# Minibinder mutations against a Rubrobacter PTS subunit IIB

The target is the PTS system mannose/fructose/N-acetylgalactosamine-transporter subunit IIB from Rubrobacter.

Target sequence: MPVRHVRIDERLIHGQVTVRWTREVGADLILVANDEVAADEMQKMLLPLSAPSGVKTEIVTVEEAAESLKSGEASRRRTFLIVKRPADVIRLLDSGVQIEEINVGNMSHREGSKQVKRSVSVTPEDVEAFRELDRRGVRMTARMMPEEGFKSFMEYLPGVAG

Starting binder: HEMTEEERRIKEVIDQALELAVAAQERGDEKYMLELLEAVEEIPGLSPEVKERLKREIEEIRRRR

In silico complex, binder last:
């Protein structure tokens, strides 16, 4: 069963954003794939509390997510996949997970980042990762909420307006 | 005053728990509020003092009218 939605969201599971997307895509599993979060016992206890009722939450490493998406629980569920960074998506692709489209939802300000859209700030490393995803044919939207239009995320990156 | 990485993580956890409490209060979900109070007690890595303070703040939110 293909993944229903892939979203980059540095806040992971939060508020009405997650509830609305979970309902929009009809997910019964939220799979969070990120090595740092998978090792963070505080976040692993709290993040599931932010998920809608009736939706299972799993917080795992990128490697564990790849195995689950290819042949495990996530392959048998209507999965909403959330990652923190575009590099997490590249690692999933390198592990053989099929991803054709991602939604760039939220990326917080960090040292060395530049804001390219409301709620989206990217480092040079993030830009390179997005360019790599584009070269691989991954379609990228930039929608905080499901009601937003389907403008390509690549239109927001430095050097695209030329 | 720069926060340490541990202080930042703890602040994020506290803020997240309080956001959950506010949302639960706004929808009148008393069962969820009680589950949240139990979960706070079990959060690994929080000192007893922080847990107690967080529980008091959640109780204040729960009792609002």
């Amino acid at each position: 069963m293909p993944v229903r939605h892939v979203r980059i969201d540095e806040r992971l599971i939060h508020g009405q954003v997650t509830v609305r997307w979970t309902r929009e895509v009809g997910a019964d599993l939220i799979l969070v794939a990120n090595d740092e979060v998978a090792a963070d016992e505080m976040q692993k206890m709290l993040l599931p509390l932010s998920a809608p009722s009736g939706v299972k939450t799993e917080i795992v490493t990128v490697e564990e997510a790849a195995e689950s998406l290819k042949s495990g629980e996530a392959s048998r569920r209507r999965t909403f996949l959330i990652v923190k960074r575009p590099a997490d998506v590249i690692r999933l692709l390198d592990s053989g997970v099929q991803i054709e489209e991602i939604n760039v939802g939220n990326m917080s300000h960090r040292e060395g980042s530049k804001q390219v859209k409301r709620s989206v700030s990217v480092t040079p490393e993030d830009v390179e990762a997005f360019r790599e995803l584009d070269r691989r044919g991954v379609r990228m939207t930039a929608r905080m909420m499901p009601e937003e239009g389907f403008k390509s995320f690549m239109e927001y990156l430095p050097g695209v307006a030329g | 005053h720069e926060m340490t990485e541990e202080e930042r993580r703890i602040k994020e956890v506290i803020d997240q728990a309080l956001e959950l409490a506010v949302a639960a209060q706004e929808r009148g979900d008393e069962k969820y509020m009680l589950e949240l109070l139990e979960a706070v007690e079990e959060i690994p890595g929080l000192s007893p003092e922080v847990k107690e303070r967080l529980k008091r703040e959640i109780e204040e939110i729960r009792r609002r009218r």

All structures and binding effects described here are predicted by computation, not measured at the bench.

## Step 1: Q16L+L20I+E35R+A39V

Q16L+L20I+E35R+A39V outperforms the starting design in silico and becomes the running best. The start has no reliable placement on the target, whereas this variant settles on a helical, nonpolar patch. From the binder's first helix, Leu16 meets target Leu46 and Leu47, and Ile20 meets target Leu46 and Leu49. From its second, Arg35 lies against target Leu49, and Val39 against target Met45, Leu46 and Leu49. A more hydrophobic face plausibly suits this patch, though the four mutations share the credit.

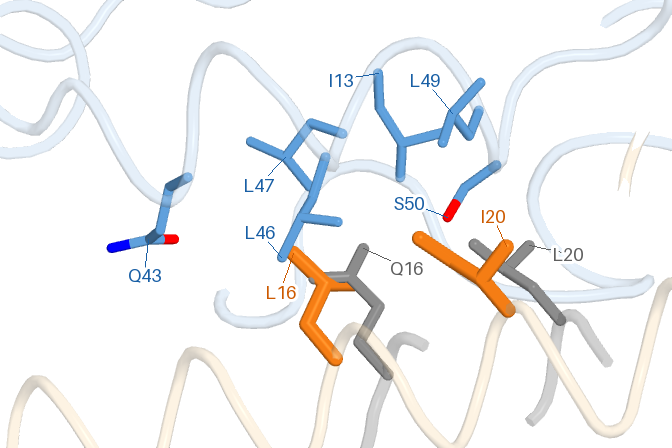
Q16L and L20I near target Leu46, Leu47 and Leu49, with old side chains gray, new ones orange and target residues blue. Throughout, dashed lines are the polar contacts of just the one model drawn; only those that persist from model to model count as bonds in the text.

## Step 2: E19Q+R35H+E42Y

E19Q+R35H+E42Y is expected to reduce affinity sharply, and the binder no longer docks convincingly. In the running best, binder Glu19 forms a salt bridge with target Arg11, which neutral glutamine cannot reproduce. That loss may matter, but so may shortening binder Arg35 beside target Leu49 or adding a ring at binder position 42, near target Met45.

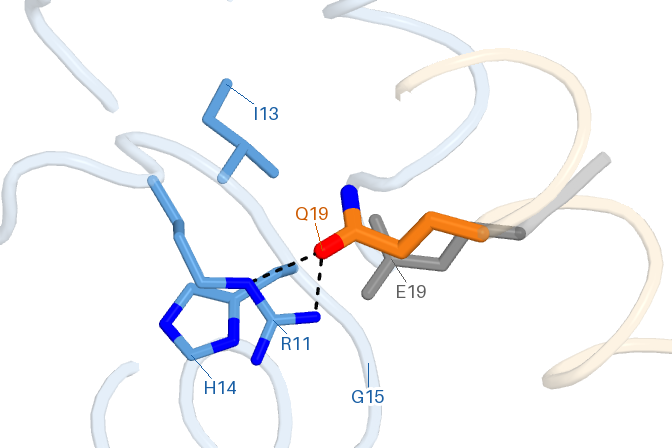
E19Q with target Arg11, Ile13, His14 and Gly15.

## Step 3: R9S+I20L+V39I+P44Q

R9S+I20L+V39I+P44Q underperforms the running best in silico. The binder adopts another pose: its Leu20 now meets target Met42 instead of Leu46 and Leu49, and its Ile39 meets target Gln43, Leu46 and Leu47. Binder Ser9 and Gln44 lose the light contacts of their predecessors. Two of these swaps preserve hydrophobicity, so side-chain shape may help set the pose.

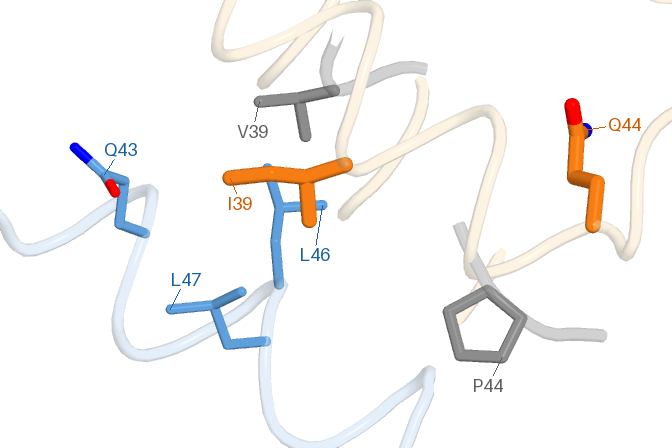
V39I and P44Q with target Gln43, Leu46 and Leu47, the old binder laid onto the new pose.

## Step 4: E19A+V39N+E42D+L46N

For E19A+V39N+E42D+L46N, a large drop in affinity is predicted, with no dependable binding mode. Binder Ala19 cannot pair with target Arg11, and Asn39 puts an amide where valine sits among nonpolar target side chains. Both are plausible costs. Binder Glu42 and Leu46 only graze the target beforehand.

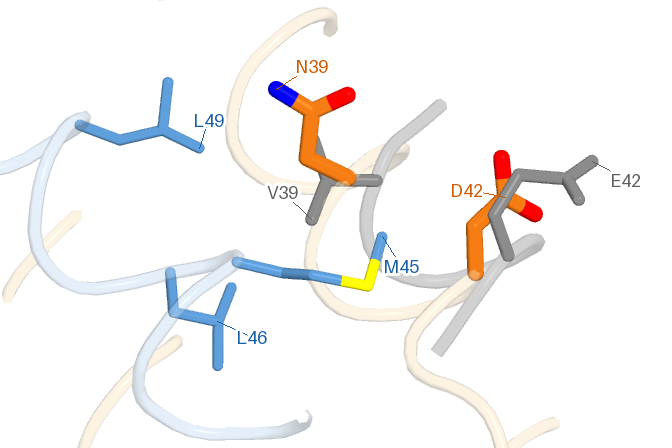
V39N and E42D with target Met45, Leu46 and Leu49, the variant laid onto the earlier pose.

## Step 5: R9M+Y32T+P44I+G45I

R9M+Y32T+P44I+G45I underperforms badly in silico and finds no clear placement. Threonine removes the ring that binder Tyr32 rests on target Leu49, and methionine replaces the binder arginine near target Asp40. Substituting the binder's Pro44 and Gly45 may also reshape its loop beside target Met42, since both residues strongly influence backbone geometry.

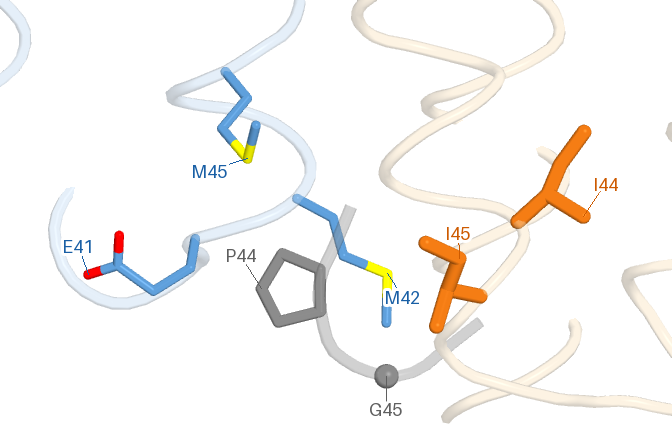
P44I and G45I with target Glu41, Met42 and Met45, the variant laid onto the earlier pose.

## Step 6: A17I+L36I+E42D

Affinity is expected to fall steeply with A17I+L36I+E42D, and the pose becomes uncertain. In the running best, binder Ala17 sits against target Leu46 and binder Leu36 against target Leu49. Isoleucine branches close to the backbone and may crowd either site, although the contribution of Asp42 cannot be separated.

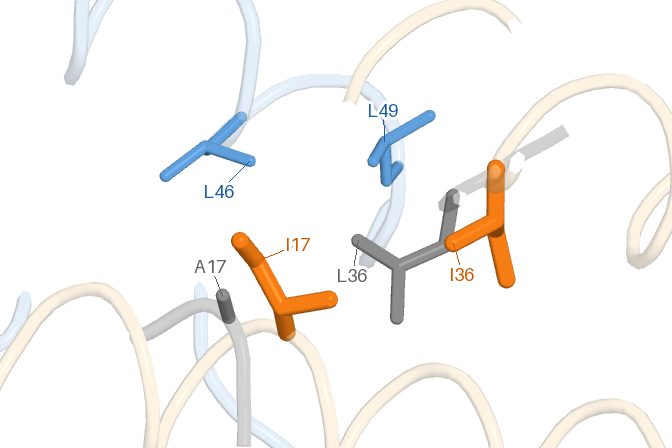
L36I and A17I with target Leu46 and Leu49.

## Step 7: E19W+I20N+I43L

E19W+I20N+I43L is expected to reduce affinity. Binder Trp19 trades the salt bridge with target Arg11 for contact with target Gly15. Binder Asn20 hydrogen-bonds to target Ser50 instead of covering the leucines, and binder Leu36 loses target Leu49. In the binder's loop, Leu43 adds target Met45 and Pro44 closes on target Met42, but the losses appear to outweigh these gains.

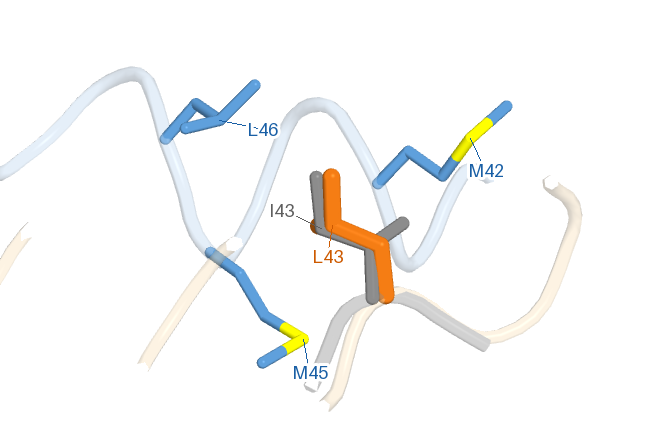
I43L with target Met42, Met45 and Leu46.

## Step 8: L36R+V39I+L46M

In silico, L36R+V39I+L46M underperforms by a wide margin, leaving no trustworthy pose. Binder Arg36 brings a charge to a position that faces target Leu49, while Ile39 adds bulk where valine already meets target Met45, Leu46 and Leu49. Either could disturb the packing. Binder Met46 replaces a marginal contact with target Met42.

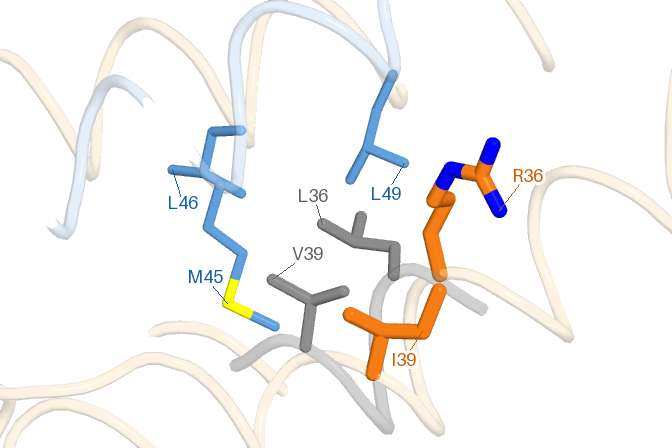
V39I and L36R with target Met45, Leu46 and Leu49.

## Step 9: A17H+V39I+L46I

A17H+V39I+L46I is expected to reduce affinity greatly, and its placement is unresolved. Binder His17 puts a polar ring where a methyl group meets target Leu46, which suggests crowding. Every variant so far with binder Ile39 has lost ground, though always with other mutations present.

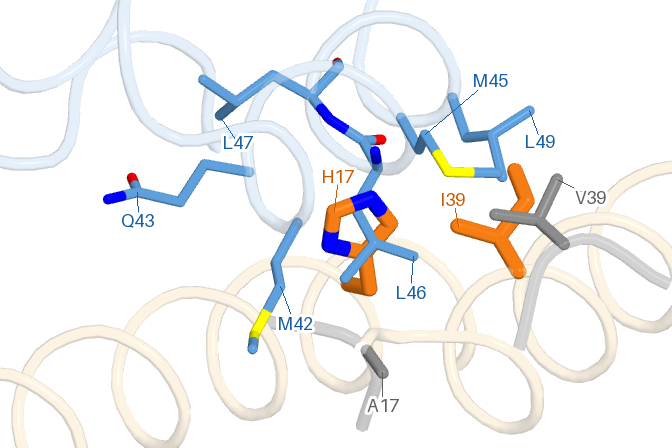
V39I and A17H with target Met45, Leu46, Leu47 and Leu49, the variant laid onto the earlier pose.

## Step 10: I43L

I43L alone is expected to enhance affinity and becomes the running best. In the binder's loop, Ile43 touches target Met42 and Leu46; leucine keeps both and reaches target Met45, while binder Pro44 settles against target Met42. Moving the branch outward probably fits the methionines better. This also points to the mutations at binder positions 19 and 20 as the liability in step 7.

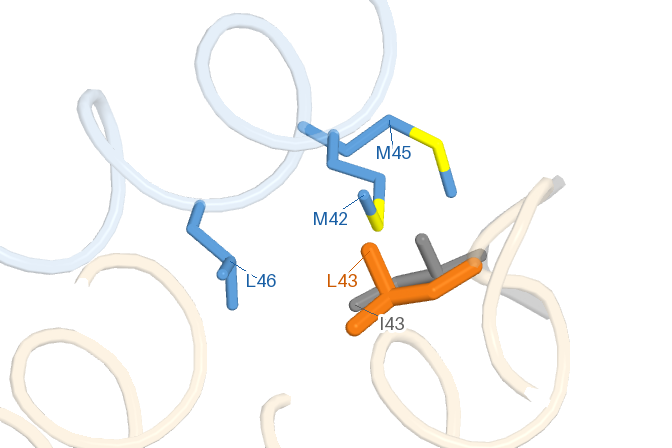
I43L with target Met42, Met45 and Leu46.

## Step 11: V13A+E19D+E42R

V13A+E19D+E42R outperforms the running best in silico and is carried forward. Binder Ala13 still contacts target Met42, Asp19 preserves the salt bridge with target Arg11, and Arg42 only brushes target Met45. Binder Arg9 now lies against target Asp40, and binder Glu12 comes near that same acid despite the like charge. A smaller residue at 13 may let the first helix sit closer, but no mutation is isolated.

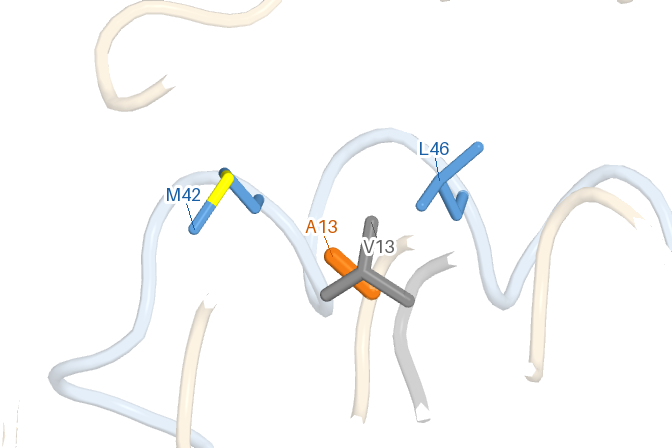
V13A with target Met42 and Leu46.

## Step 12: E5M+E12D+L36F+R42N

With E5M+E12D+L36F+R42N, predicted affinity declines. Binder Phe36 reaches target Leu46 as well as Leu49, yet binder Val39 loses target Met45 and Leu46, and binder Leu43 loses target Met42. The larger ring may displace its neighbors. Binder Met5 and Asp12 stand clear of the target, which relieves like-charge encounters but sacrifices Glu12's hydrogen bond to target Gln43.

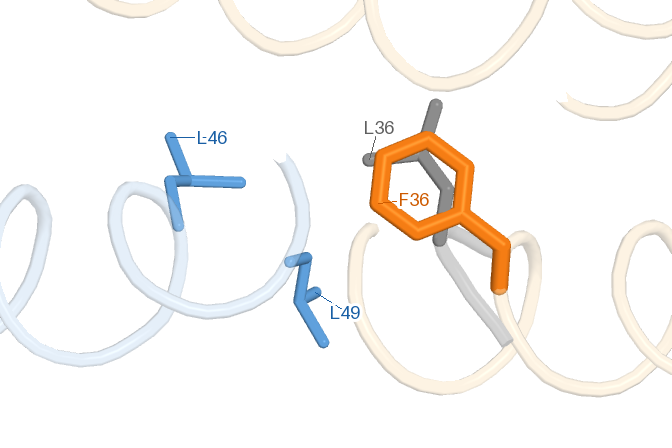
L36F with target Leu46 and Leu49.

## Step 13: I10P+E12R+R62F

I10P+E12R+R62F is expected to enhance affinity and becomes the running best. Binder Arg12 turns the likely repulsion from target Asp40 into a salt bridge, although it gives up the hydrogen bond to target Gln43 and approaches the positive target Lys84. Binder Pro10 meets target Met42 more fully than isoleucine does, and Phe62, in the third helix, makes no lasting target contact. The charge reversal is an attractive explanation, but it is not tested alone.

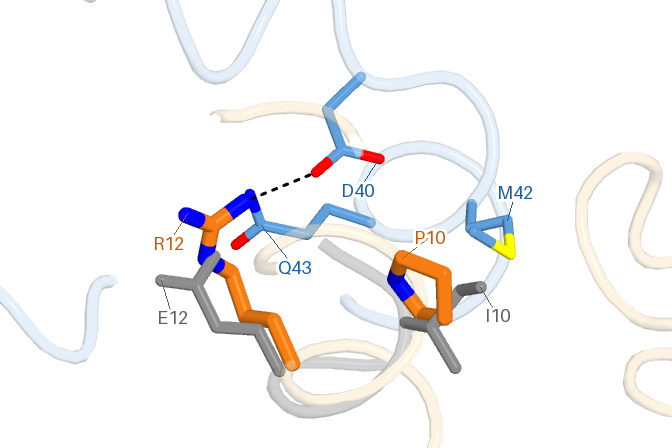
E12R and I10P with target Asp40, Met42 and Gln43.

## Step 14: R9N+I20G+Y32R+L36M

R9N+I20G+Y32R+L36M underperforms heavily in silico, and the pose shifts. Binder Gly20 has no side chain to cover target Leu46 and Leu49, and Asn9 loses arginine's hydrogen bond to the target Ala39 backbone. Binder Arg32 and Met36 still touch target Leu49. New hydrogen bonds form, including from binder Gly20 to target Ser50 and binder Arg32 to the target Ala51 backbone, but they apparently cannot make up for the losses.

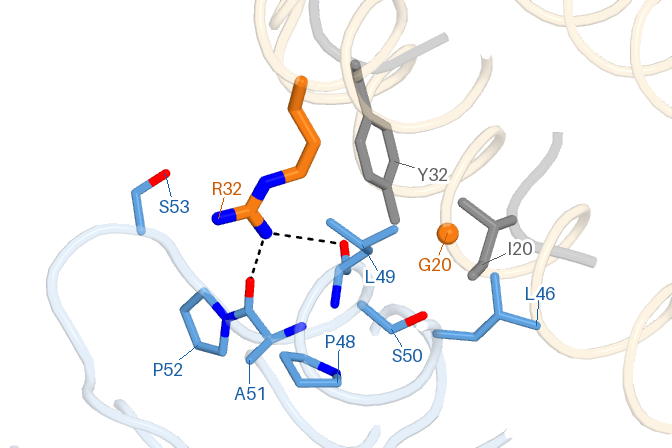
Y32R and I20G with target Leu46, Leu49, Ser50 and Ala51.

## Step 15: H1Q+L36T+R42F

A large reduction in affinity is expected from H1Q+L36T+R42F. Binder Thr36, shorter and more polar than leucine, scarcely reaches target Leu49, making it the likeliest cause. Binder position 1 stays off the target, and Phe42 skims target Met45 just as arginine does.

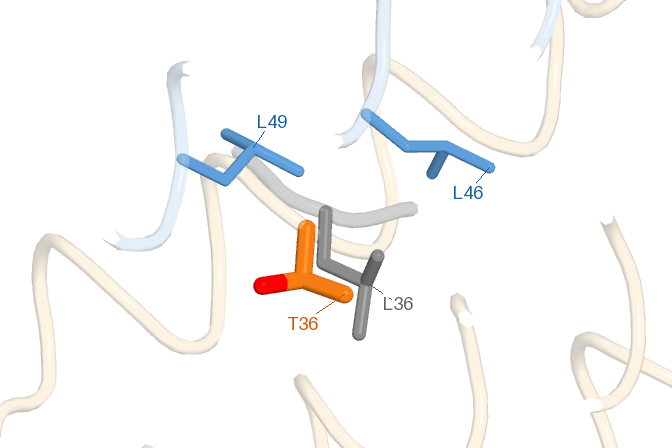
L36T with target Leu46 and Leu49.

## Step 16: P10T+R56A+R65Q

P10T+R56A+R65Q performs on a par with the running best in silico and is not kept. Binder Thr10 makes less contact with target Met42, while positions 56 and 65 remain away from the interface. This suggests that proline is not essential at binder position 10.

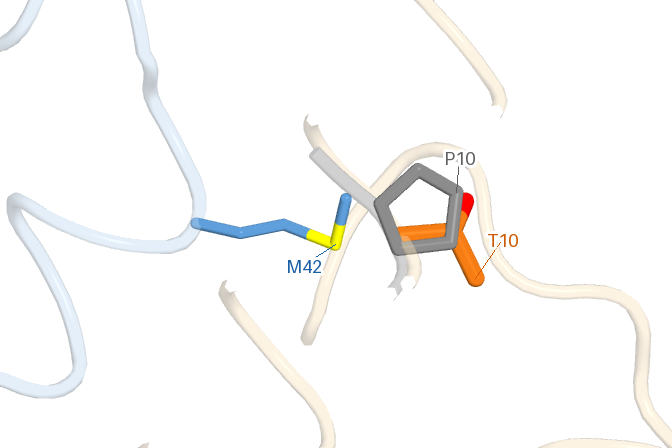
P10T with target Met42.

## Step 17: G45P

G45P is expected to reduce affinity. Binder Pro45 gains packing against target Met42, but the neighboring Pro44 loses it. Proline's restricted backbone may prevent a loop shape that glycine allows.

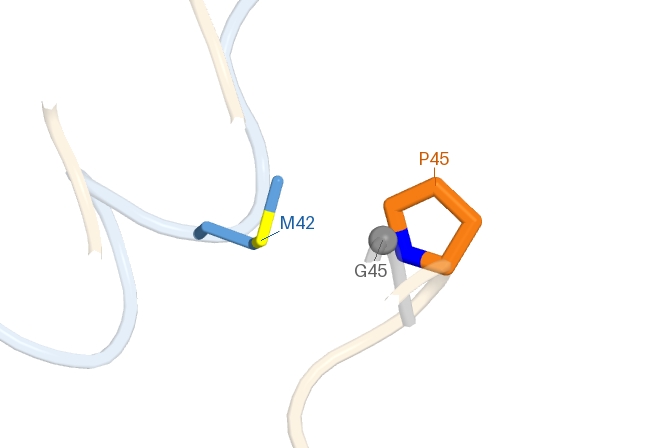
G45P with target Met42.

## Step 18: A23N

A23N leaves predicted affinity essentially unchanged, so the running best stands. Binder Asn23, in the first helix, makes a glancing contact with target Gly15 that alanine lacks, and binder Leu16 picks up target Gln43. Neither brings an evident benefit.

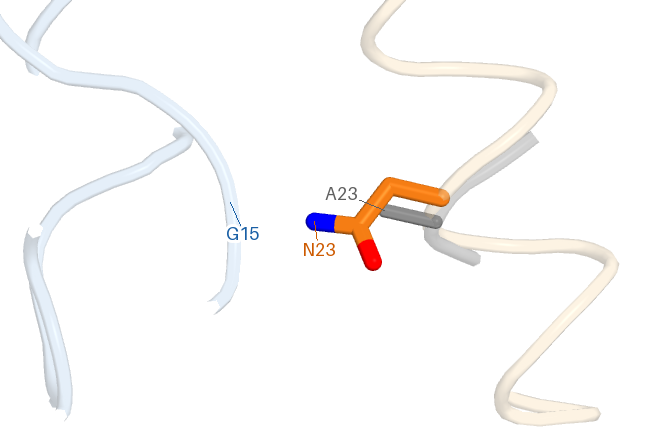
A23N with target Gly15.

## The final design

The overall best is the design from step 13, which carries the mutations of steps 1, 10, 11 and 13. It far outperforms the start in silico and has a confidently predicted interface.

Final binder: HEMTEEERRPKRAIDLALDIAVAAQERGDEKYMLRLLEVVERLPGLSPEVKERLKREIEEIFRRR

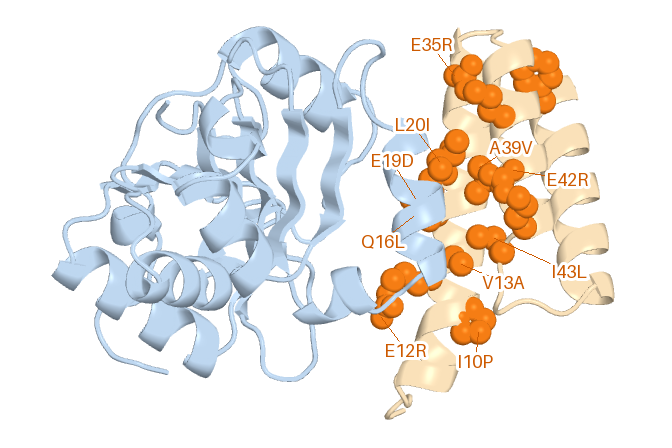
The final complex, with the target pale blue, the binder pale orange and side chains that differ from the start as orange spheres.

## What this target wants

The predictions favor closely fitted nonpolar side chains over target Met42, Met45, Leu46, Leu47 and Leu49. The binder supplies Leu16 and Ile20 from its first helix, Tyr32, Leu36 and Val39 from its second, and Leu43 and Pro44 from the following loop, with Pro10 and Ala13 against target Met42. Leucine at 43 is the only gain shown by a single mutation.

Around this patch, the predictions favor an acid at binder position 19 for target Arg11, and arginines at binder positions 9 and 12 near target Asp40. Binder Arg9 and Tyr32 also hydrogen-bond to the target backbone.

In the binder, they disfavor proline in place of Gly45. They also weigh against enlarging Ala17, removing the charge at 19, or replacing Ile20, Leu36 or Val39, even with similar hydrophobic residues, although these mutations appear only in combinations. Added bulk or new hydrogen bonds offer no predicted advantage here when they come at the expense of the nonpolar fit.